# Substitutions in a minibinder against holo-ACP synthase

The starting design was a 64-residue minibinder with three helices, set mainly against the β-strands of holo-ACP synthase from Oscillatoriales. All structures were computed, and so was every verdict on whether binding rose, fell or held steady.

Target sequence: MNQVIIGHQLEVISTNYLTESIEKMGDNFAMKYFTTRERNTPNLGSTRNEYFAGRLAAKQAVLKIIGAENISWTDIEVERLLTGEPAIILYREAKFWERQLGIIQWFVSISHTSSYAAASVLAVGG

Starting binder: MEEELREAVREYNEAVRRKDPPKAMAYLAKFIYLLKAPSRNHRVVRGGFRPLKKQLLAVFGISR

Predicted structure:
């Protein structure tokens, strides 16, 4: 029942920056920043770049909370719950540091406008 | 304009790190205002900002 706030971070990513990066790098951009499951998210249509901008902002917030140097972007996955809400799944080095920092739960919120995606992340320990 | 948005984010995160609730609340309000400003607003904000506000209150142990 006793919760400790381990970290909190707000991040913002330009949708234009993401769109330009995808046009420049093609599949290399998506493979660098997103897991296979994230890349294969169905039914995004014309909102794909906005969706990924939000996930990138969330991952940046997670990275800043953890603060370790050797975490790959694909060690962090932003899952889409059945409710549509985002959730964090960590793998490999990111999972190791989650355990070292005593983080037992993540809270993630992603908001969008036409130009930006913003992510707010809270890490809680026991 | 983009500079103002990024500054608001930076100052928000700094105020949280310094444990300064009034400053964090002020920069959160500025961030939300800038993100929703009419000059940028051709579409509905998705996700809302209630969860972000709730996270800030939790960080400082503030109940409402």
């Amino acid at each position: 029942m006793n919760q400790v706030i381990i970290g909190h971070q707000l991040e913002v990513i330009s949708t234009n920056y993401l769109t330009e990066s995808i046009e420049k790098m093609g599949d290399n951009f998506a493979m660098k920043y997103f897991t296979t499951r994230e890349r294969n998210t169905p039914n995004l249509g014309s909102t794909r770049n906005e969706y990924f901008a939000g996930r990138l902002a969330a991952k940046q917030a997670v990275l800043k909370i953890i603060g370790a140097e050797n975490i790959s972007w694909t060690d962090i996955e932003v899952e889409r719950l059945l409710t549509g809400e985002p959730a964090i799944i960590l793998y490999r080095e990111a999972k190791f540091w989650e355990r070292q920092l005593g983080i037992i739960q993540w809270f993630v919120s992603i908001s969008h406008t036409s130009s930006y995606a913003a992510a707010s992340v809270l890490a809680v320990g026991g | 304009m983009e500079e103002e948005l990024r500054e608001a984010v930076r100052e928000y995160n700094e105020a949280v790190r310094r444990k300064d609730p009034p400053k964090a609340m002020a920069y959160l309000a500025k961030f939300i205002y800038l993100l929703k400003a009419p000059s940028r607003n051709h579409r509905v904000v998705r996700g809302g900002f209630r969860p972000l506000k709730k996270q800030l209150l939790a960080v400082f142990g503030i109940s409402r």

The binder's first helix lay along target residues His8 to Val12, while Phe31 and Leu35 of its second helix covered a patch formed by target Leu10, Val12, Thr113, Tyr116 and Ala118. A long binder loop ran past target Ser111 and His112, with Arg43 and Arg46 forming salt bridges to target Glu50. From the third helix, Gln55 hydrogen-bonded to the target backbone at Phe107, Ser120 and Val121.

Each variant was built on, and compared with, the best design so far, called the incumbent. Substituted residues always belong to the binder.

## 1. Phe49 to His, Val59 to Ser

This variant was predicted to bind much more weakly. Phe49 had rested against target Ser111, whereas the more polar histidine found no stable partner. Ser59 still touched target His8, but binder Gln55 lost its hydrogen bond to the target's Ser120 backbone. Reduced nonpolar surface at either position may have contributed.

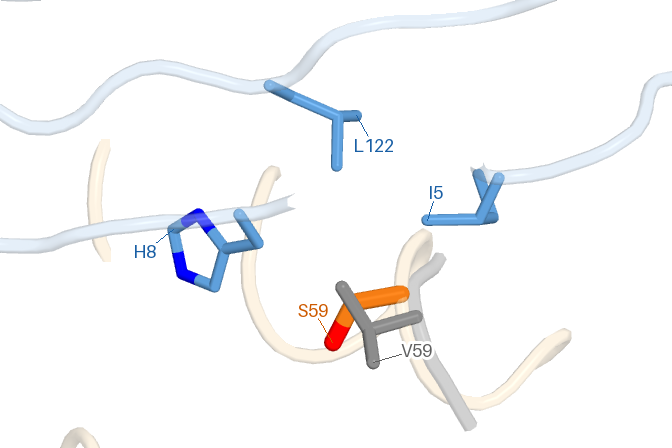
Val59 to Ser near target Ile5, His8 and Leu122, with the old side chain gray, the new one orange and target residues blue. Only one of the repeated predictions is pictured each time, with dashes for its possible hydrogen bonds; some don't hold up in repeat predictions, and the text doesn't count them.

## 2. Leu35 to Thr, Arg43 to Asp

Predicted binding weakened, and the binder shifted on the target. The shorter threonine gave up leucine's packing with target Thr113 and Tyr116 for a backbone hydrogen bond to Ser111. The charge reversal at position 43 exchanged a salt bridge to target Glu50 for one to target Arg55. The new polar links apparently did not repay what was lost.

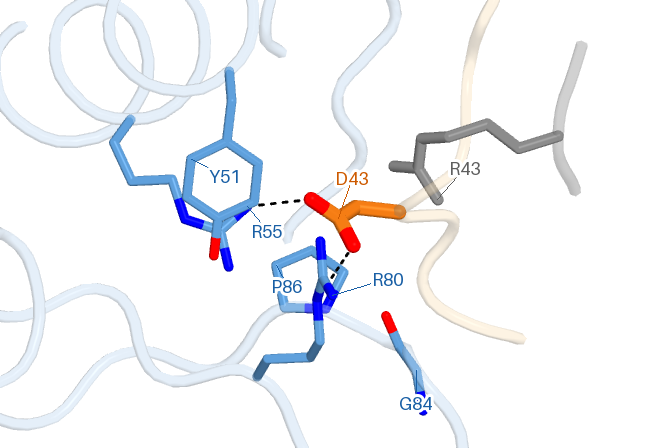
Arg43 to Asp near target Tyr51, Arg55 and Arg80, with the old binder laid onto the new pose.

## 3. Phe31 to Val, Gly48 to Glu

The pair was predicted to bind more weakly. Phenylalanine had spanned target Leu10, Val12 and Ala118, but valine reached only Leu10. Glu48 kept the backbone hydrogen bond to target Ser111, so poorer coverage of the hydrophobic patch was the likelier cause.

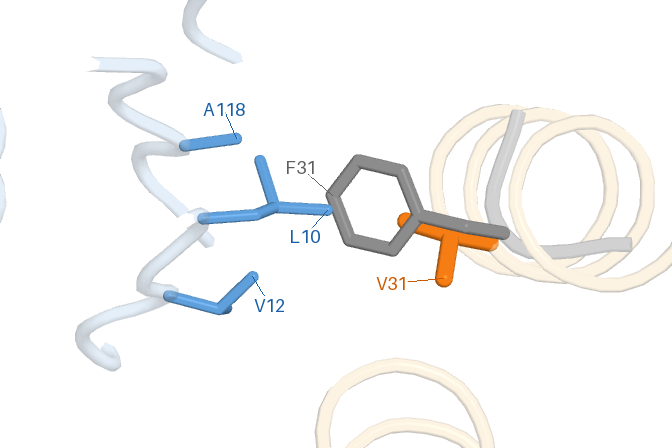
Phe31 to Val beside target Leu10, Val12 and Ala118.

## 4. Asn13 to Trp, Arg46 to Asn

Much weaker binding was predicted, and the binder could not be placed reliably. Asn13 had hydrogen-bonded to the backbone of target Leu10, a role the bulky tryptophan would struggle to fill. Arg46 had paired with the target's His112 backbone and supplied a charge for Glu50, which asparagine lacks. Either change could have been responsible.

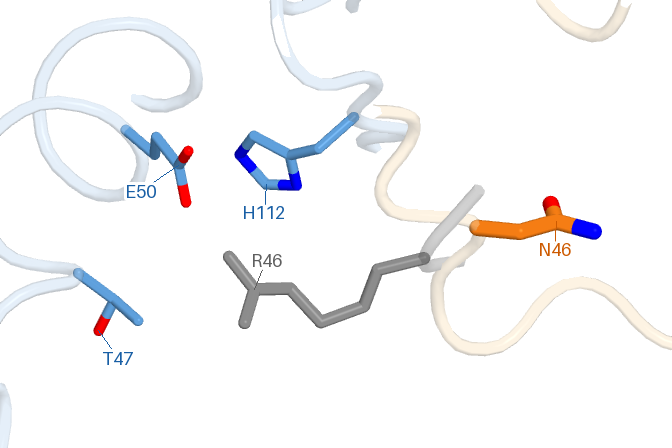
Arg46 to Asn near target Thr47, Glu50 and His112, with the variant laid onto the earlier pose.

## 5. Ala37 to Glu

This single substitution was predicted to bind more tightly and became the incumbent. Neither residue at this second-helix position made a lasting contact with the target, so the contacts did not explain the gain.

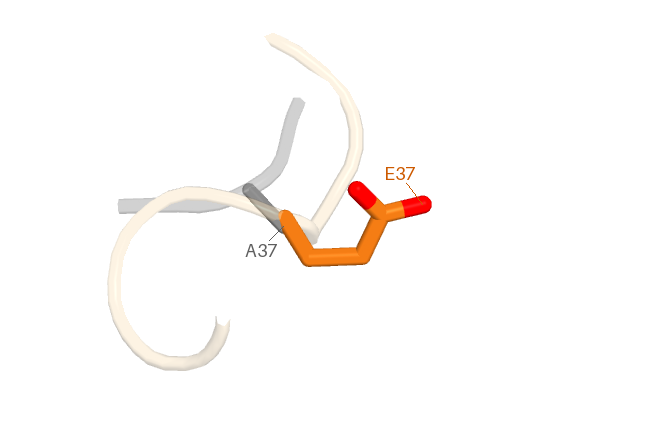
Ala37 to Glu, with no target residue close enough to be drawn.

## 6. Gln55 to Met

Predicted binding was essentially unchanged, and the incumbent stayed. Methionine lost glutamine's hydrogen bonds but lay against target His8, Phe107, Val108 and Ser120 to Leu122. Binder Arg46 regained its salt bridge to target Glu50, while binder Leu5, Pro51 and Leu52 each lost some packing. A long, flexible nonpolar chain seemed able to stand in for the amide.

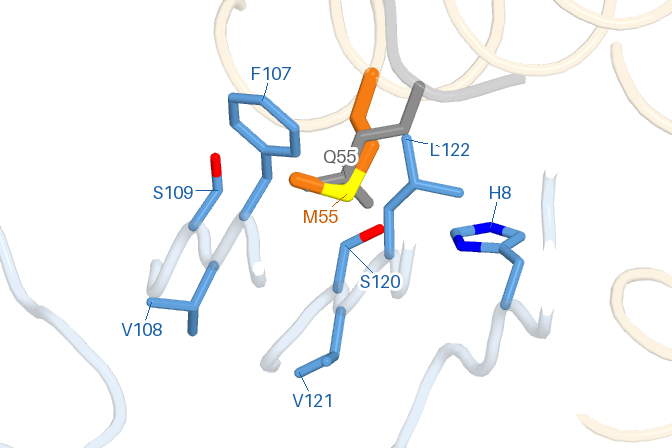
Gln55 to Met among target His8, Phe107, Val108, Ser120 and Leu122.

## 7. Glu2 to Val, Val16 to Phe

Together these were predicted to bind far more weakly. Val2 kept the contact with target Tyr116, and Phe16 reached target Ile5 as well as His8. However, binder Asn13 and Leu52 both lost their packing against target Leu10, suggesting that the larger ring may have disturbed the neighboring fit.

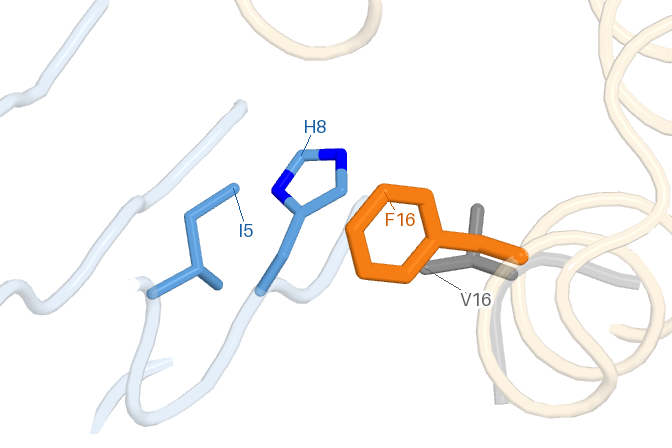
Val16 to Phe beside target Ile5 and His8.

## 8. Leu5 to Tyr, Leu52 to Gln

The variant was expected to bind much more weakly, with no trustworthy placement on the target. Leu5 had touched target Val12 and Tyr116, and Leu52 had covered target Leu10 and Ser120. Added bulk at the first site or a polar amide at the second could have spoiled this packing.

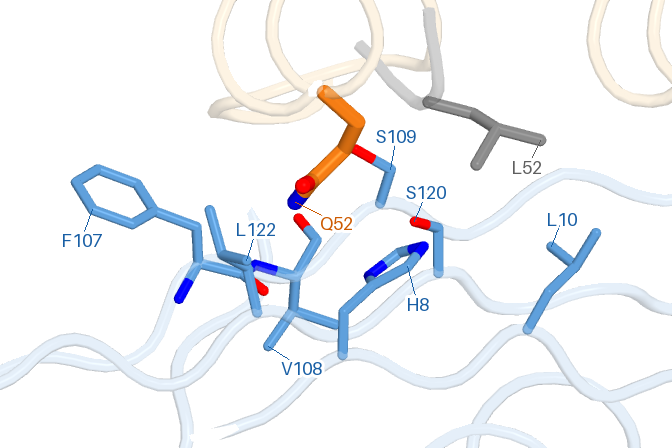
Leu52 to Gln near target His8, Leu10, Ser109 and Ser120.

## 9. Glu2 to Phe, Arg46 to Met, Gln55 to Leu

Predicted binding fell steeply. Phe2 extended its contacts beyond target Tyr116 to Val12, Ile13 and Ser14. Met46, though, lost the backbone pairing with target His112, and Leu55 retained only target Leu122, without hydrogen bonds. Extra surface near the binder's N-terminus apparently could not offset those losses.

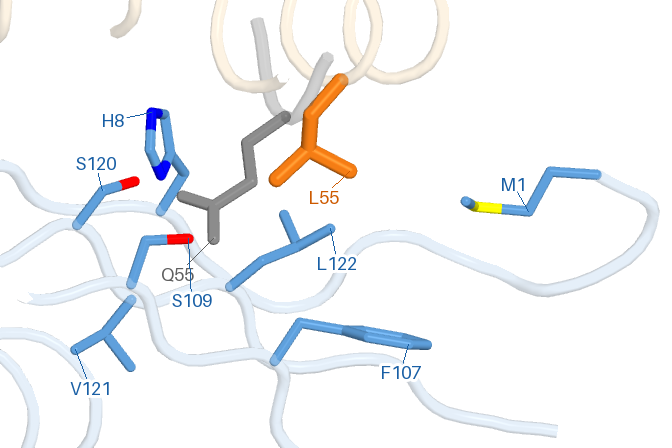
Gln55 to Leu near target His8, Phe107, Ser120 and Leu122.

## 10. Asn13 to Asp, Leu35 to Lys, Phe49 to Leu

This combination was predicted to bind far more weakly, and its position on the target was uncertain. Aspartate lacks the amide donor that Asn13 could offer the target's Leu10 backbone. Lysine introduced a charge where leucine had met target Thr113 and Tyr116, and Leu49 removed the ring beside target Ser111. Their effects could not be separated.

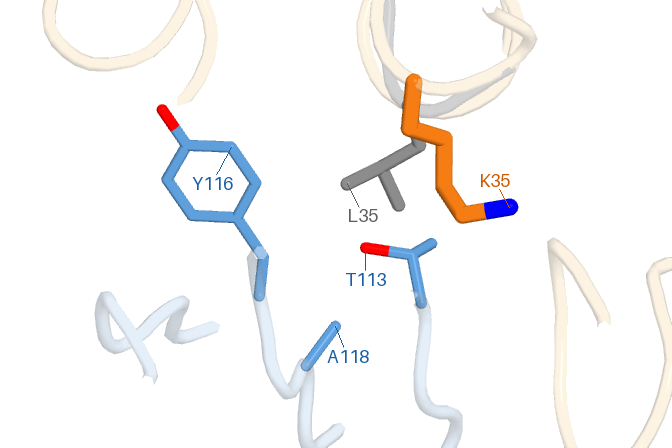
Leu35 to Lys near target Thr113, Tyr116 and Ala118, with the variant laid onto the earlier pose.

## 11. Val44 to Lys, Pro51 to Lys, Gln55 to Met

The variant was predicted to bind about as tightly as the incumbent and was not kept. Position 44 remained peripheral, Lys51 preserved proline's contact with target Ser109, and Met55 again replaced hydrogen bonds with broad packing. Binder Gly48 and Phe49 lost their hold on target Ser111, with no evident net cost.

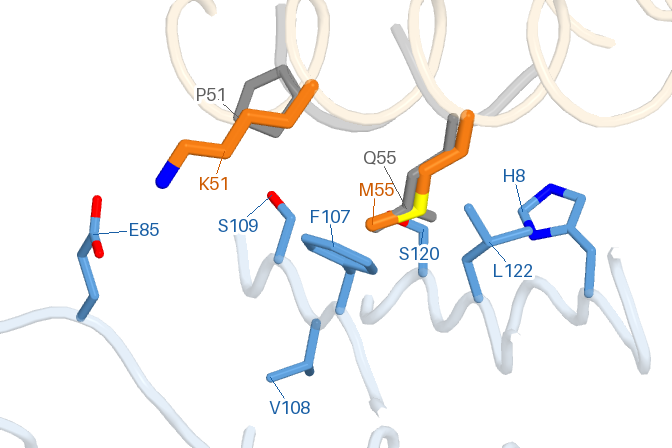
Gln55 to Met and Pro51 to Lys near target Glu85, Phe107, Ser109 and Ser120.

## 12. His42 to Glu, Gly47 to Glu, Ala58 to Leu

Weaker binding was predicted. His42 had hydrogen-bonded to target Ser115, Gly47 had grazed target Ile110 and Ser111, and Ala58 had brushed target Ile5 and Leu122. None of the replacements held a contact. The lost hydrogen bond, or a loop deprived of its flexible glycine, may have mattered.

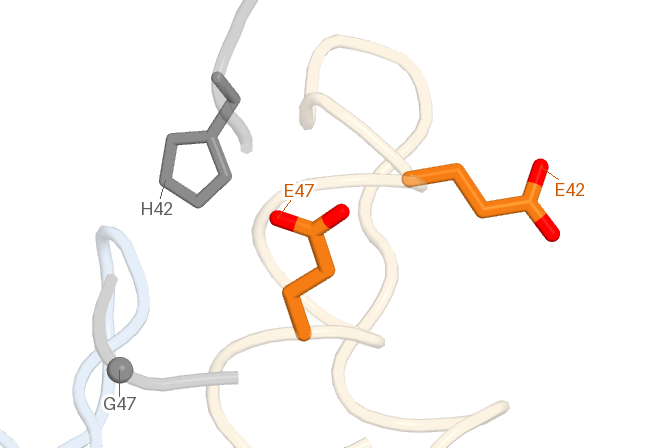
Gly47 to Glu and His42 to Glu, with the old binder laid onto the new pose and no target residue close enough to be drawn.

## 13. Leu35 to Ile, Asn41 to Asp, Pro51 to Lys

These substitutions were predicted to tighten binding, and all three joined Glu37 in the new incumbent. Ile35 left target Thr113 but stayed against Tyr116, and position 41 had no stable partner before or after. Lys51 kept target Ser109 and added a salt bridge to target Glu85. That bridge plausibly helped, although Lys51 had not formed it in variant 11 and was not tested alone.

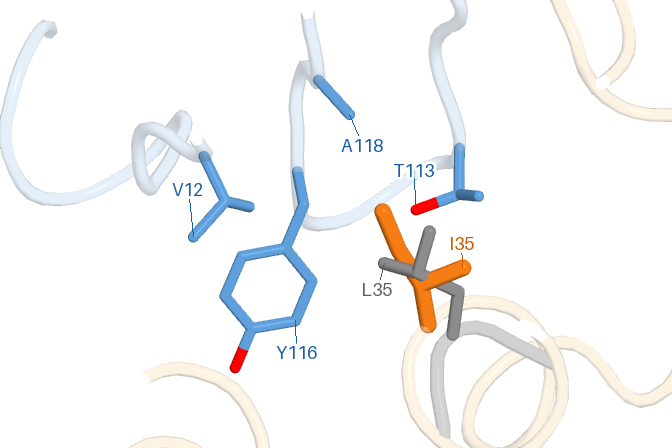
Leu35 to Ile near target Val12, Thr113, Tyr116 and Ala118.

## 14. Gln55 to Met

On the new incumbent, methionine again left predicted binding about level and was not adopted. It traded glutamine's hydrogen bonds for wider packing that included target Phe107 and Val108, in what appeared to be an even exchange.

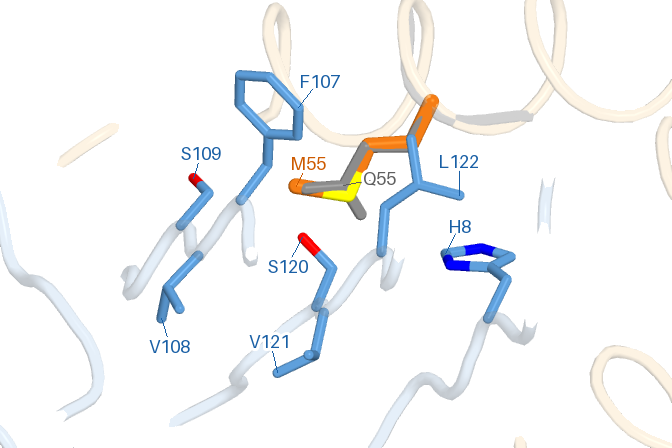
Gln55 to Met among target Phe107, Val108, Ser120, Val121 and Leu122.

## 15. Val9 to Ile, Gln55 to Met

This pair was predicted to bind much more weakly. Ile9 touched target Leu10 and Val12 as valine had, but Met55 no longer reached target His8, Val121 or Leu122. Binder Glu2 lost target Tyr116, and binder Arg46 lost its backbone pairing with target His112. Since Met55 alone was neutral, the result implicated isoleucine, at least alongside methionine. Its extra methyl group perhaps crowded a close fit.

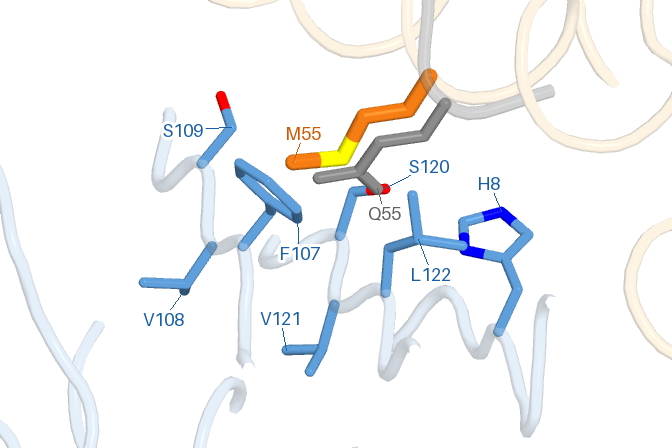
Gln55 to Met near target His8, Phe107, Val108 and Ser120.

## 16. Val44 to Asn, Val45 to Leu, Val59 to Ala

The prediction was for far weaker binding. Asn44 stayed marginal, and Ala59 still met target His8. Leu45 kept target Thr113 but lost valine's backbone pairing with His112, while binder Arg46, Gly48 and Phe49 also lost contacts along that target segment. Valine's β-branching favors an extended backbone, so removing it may have loosened the loop.

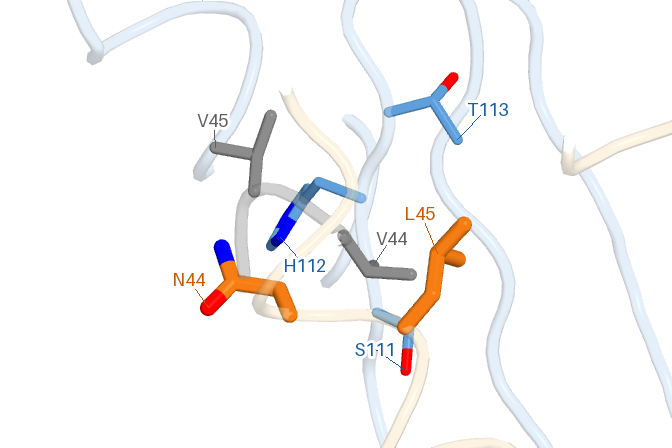
Val45 to Leu and Val44 to Asn beside target Ser111, His112 and Thr113, with the old binder laid onto the new pose.

## 17. Phe31 to Arg, Gly47 to Asp, Gly61 to Ala

Predicted binding dropped sharply, and no dependable arrangement emerged. Arginine replaced the ring covering target Leu10 and Ala118, a poor setting for a charge. Gly47 had only skimmed target Ile110 and Ser111, and Gly61 had no lasting contact, though either glycine could have mattered for backbone shape.

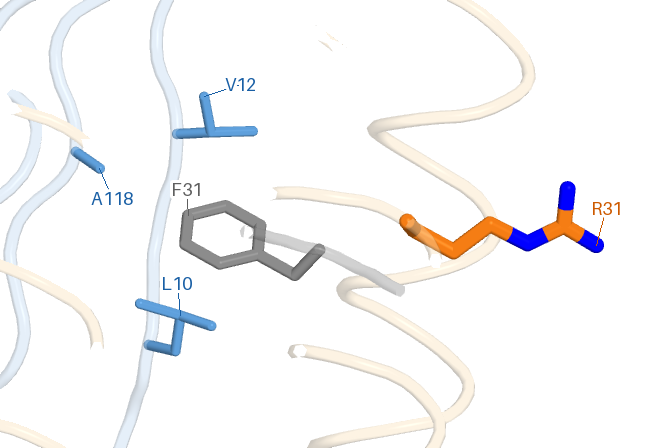
Phe31 to Arg near target Leu10, Val12 and Ala118, with the variant laid onto the earlier pose.

## 18. Gln55 to Leu

Leucine alone was predicted to bind much more weakly. It formed none of glutamine's hydrogen bonds and only grazed target Leu122. Binder Arg46, Lys51 and Leu52 also lost contacts. Given the tolerance for methionine, the site seemed to need a long, unbranched side chain that could reach the target's strands.

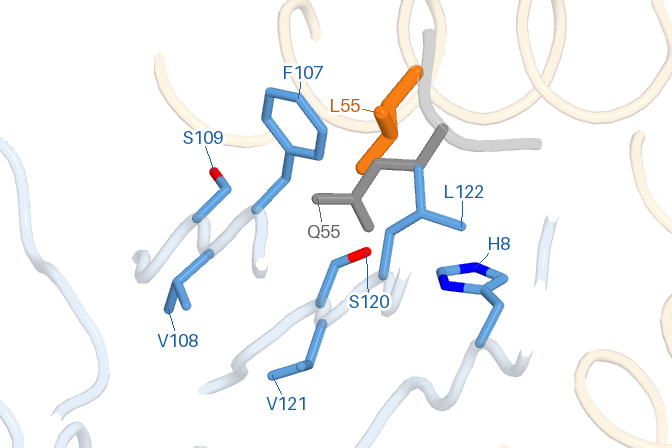
Gln55 to Leu near target His8, Phe107, Ser120, Val121 and Leu122.

## 19. Glu2 to Ser, Pro38 to Arg

The variant was predicted to bind more tightly and replaced the incumbent. Ser2 made lighter contact with target Tyr116 than glutamate had, and Arg38 brushed target Tyr116 as well as Ser115. Binder Met1 settled against target Val12 and Tyr116, and binder Phe31 regained Val12 as binder Leu5 lost it. This repacking may explain the gain, which could not be assigned to either substitution.

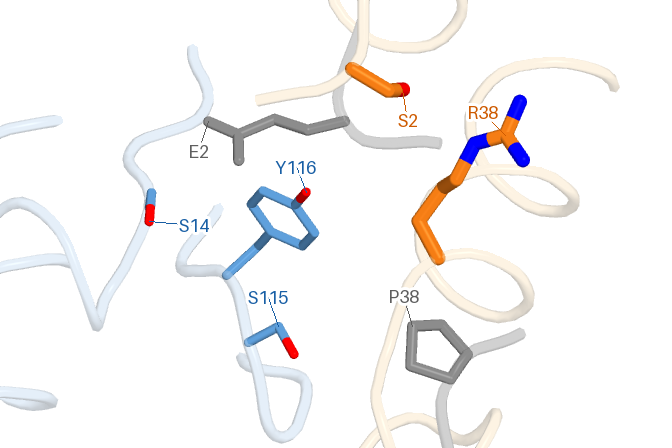
Glu2 to Ser and Pro38 to Arg near target Ser14, Ser115 and Tyr116.

## The final design

Variant 19 was the best overall and was predicted to bind much more tightly than the start, with a confidently modelled interface. It carried Glu2 to Ser, Leu35 to Ile, Ala37 to Glu, Pro38 to Arg, Asn41 to Asp and Pro51 to Lys.

Final binder: MSEELREAVREYNEAVRRKDPPKAMAYLAKFIYLIKERSRDHRVVRGGFRKLKKQLLAVFGISR

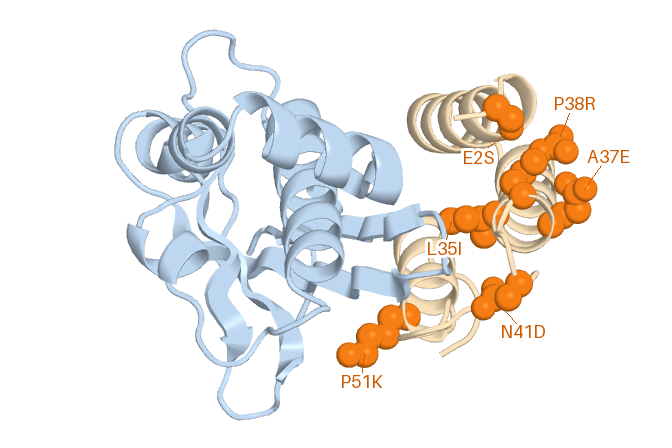
The whole final complex, with the target pale blue, the binder pale orange and side chains that differ from the start as orange spheres.

## What this target wants from a binder

The predictions favored closely fitted hydrophobic cover over target Leu10, Val12 and Tyr116, supplied by binder Met1, Leu5, Val9, Phe31, Ile35 and Leu52. Around target His8 to Leu10, the best design kept binder Tyr12 and Asn13 for hydrogen bonds and compact valines at 16 and 59. Binder position 55 called for glutamine to bond with the target's strands, or methionine to lie along them.

They also favored a binder loop whose Val45, Arg46 and Gly48 backbone bonded to target His112 and Ser111, with Phe49 alongside. Positive charges at binder positions 46 and 51 complemented target Glu50 and Glu85.

The clearest thing to avoid was leucine at binder position 55. Variants with added bulk at 9, 13 or 16, small or charged residues at 31 or 35, or replacements of Val45, Arg46, Gly47 or Phe49 were also predicted to bind more weakly, though those changes were only tested in combination.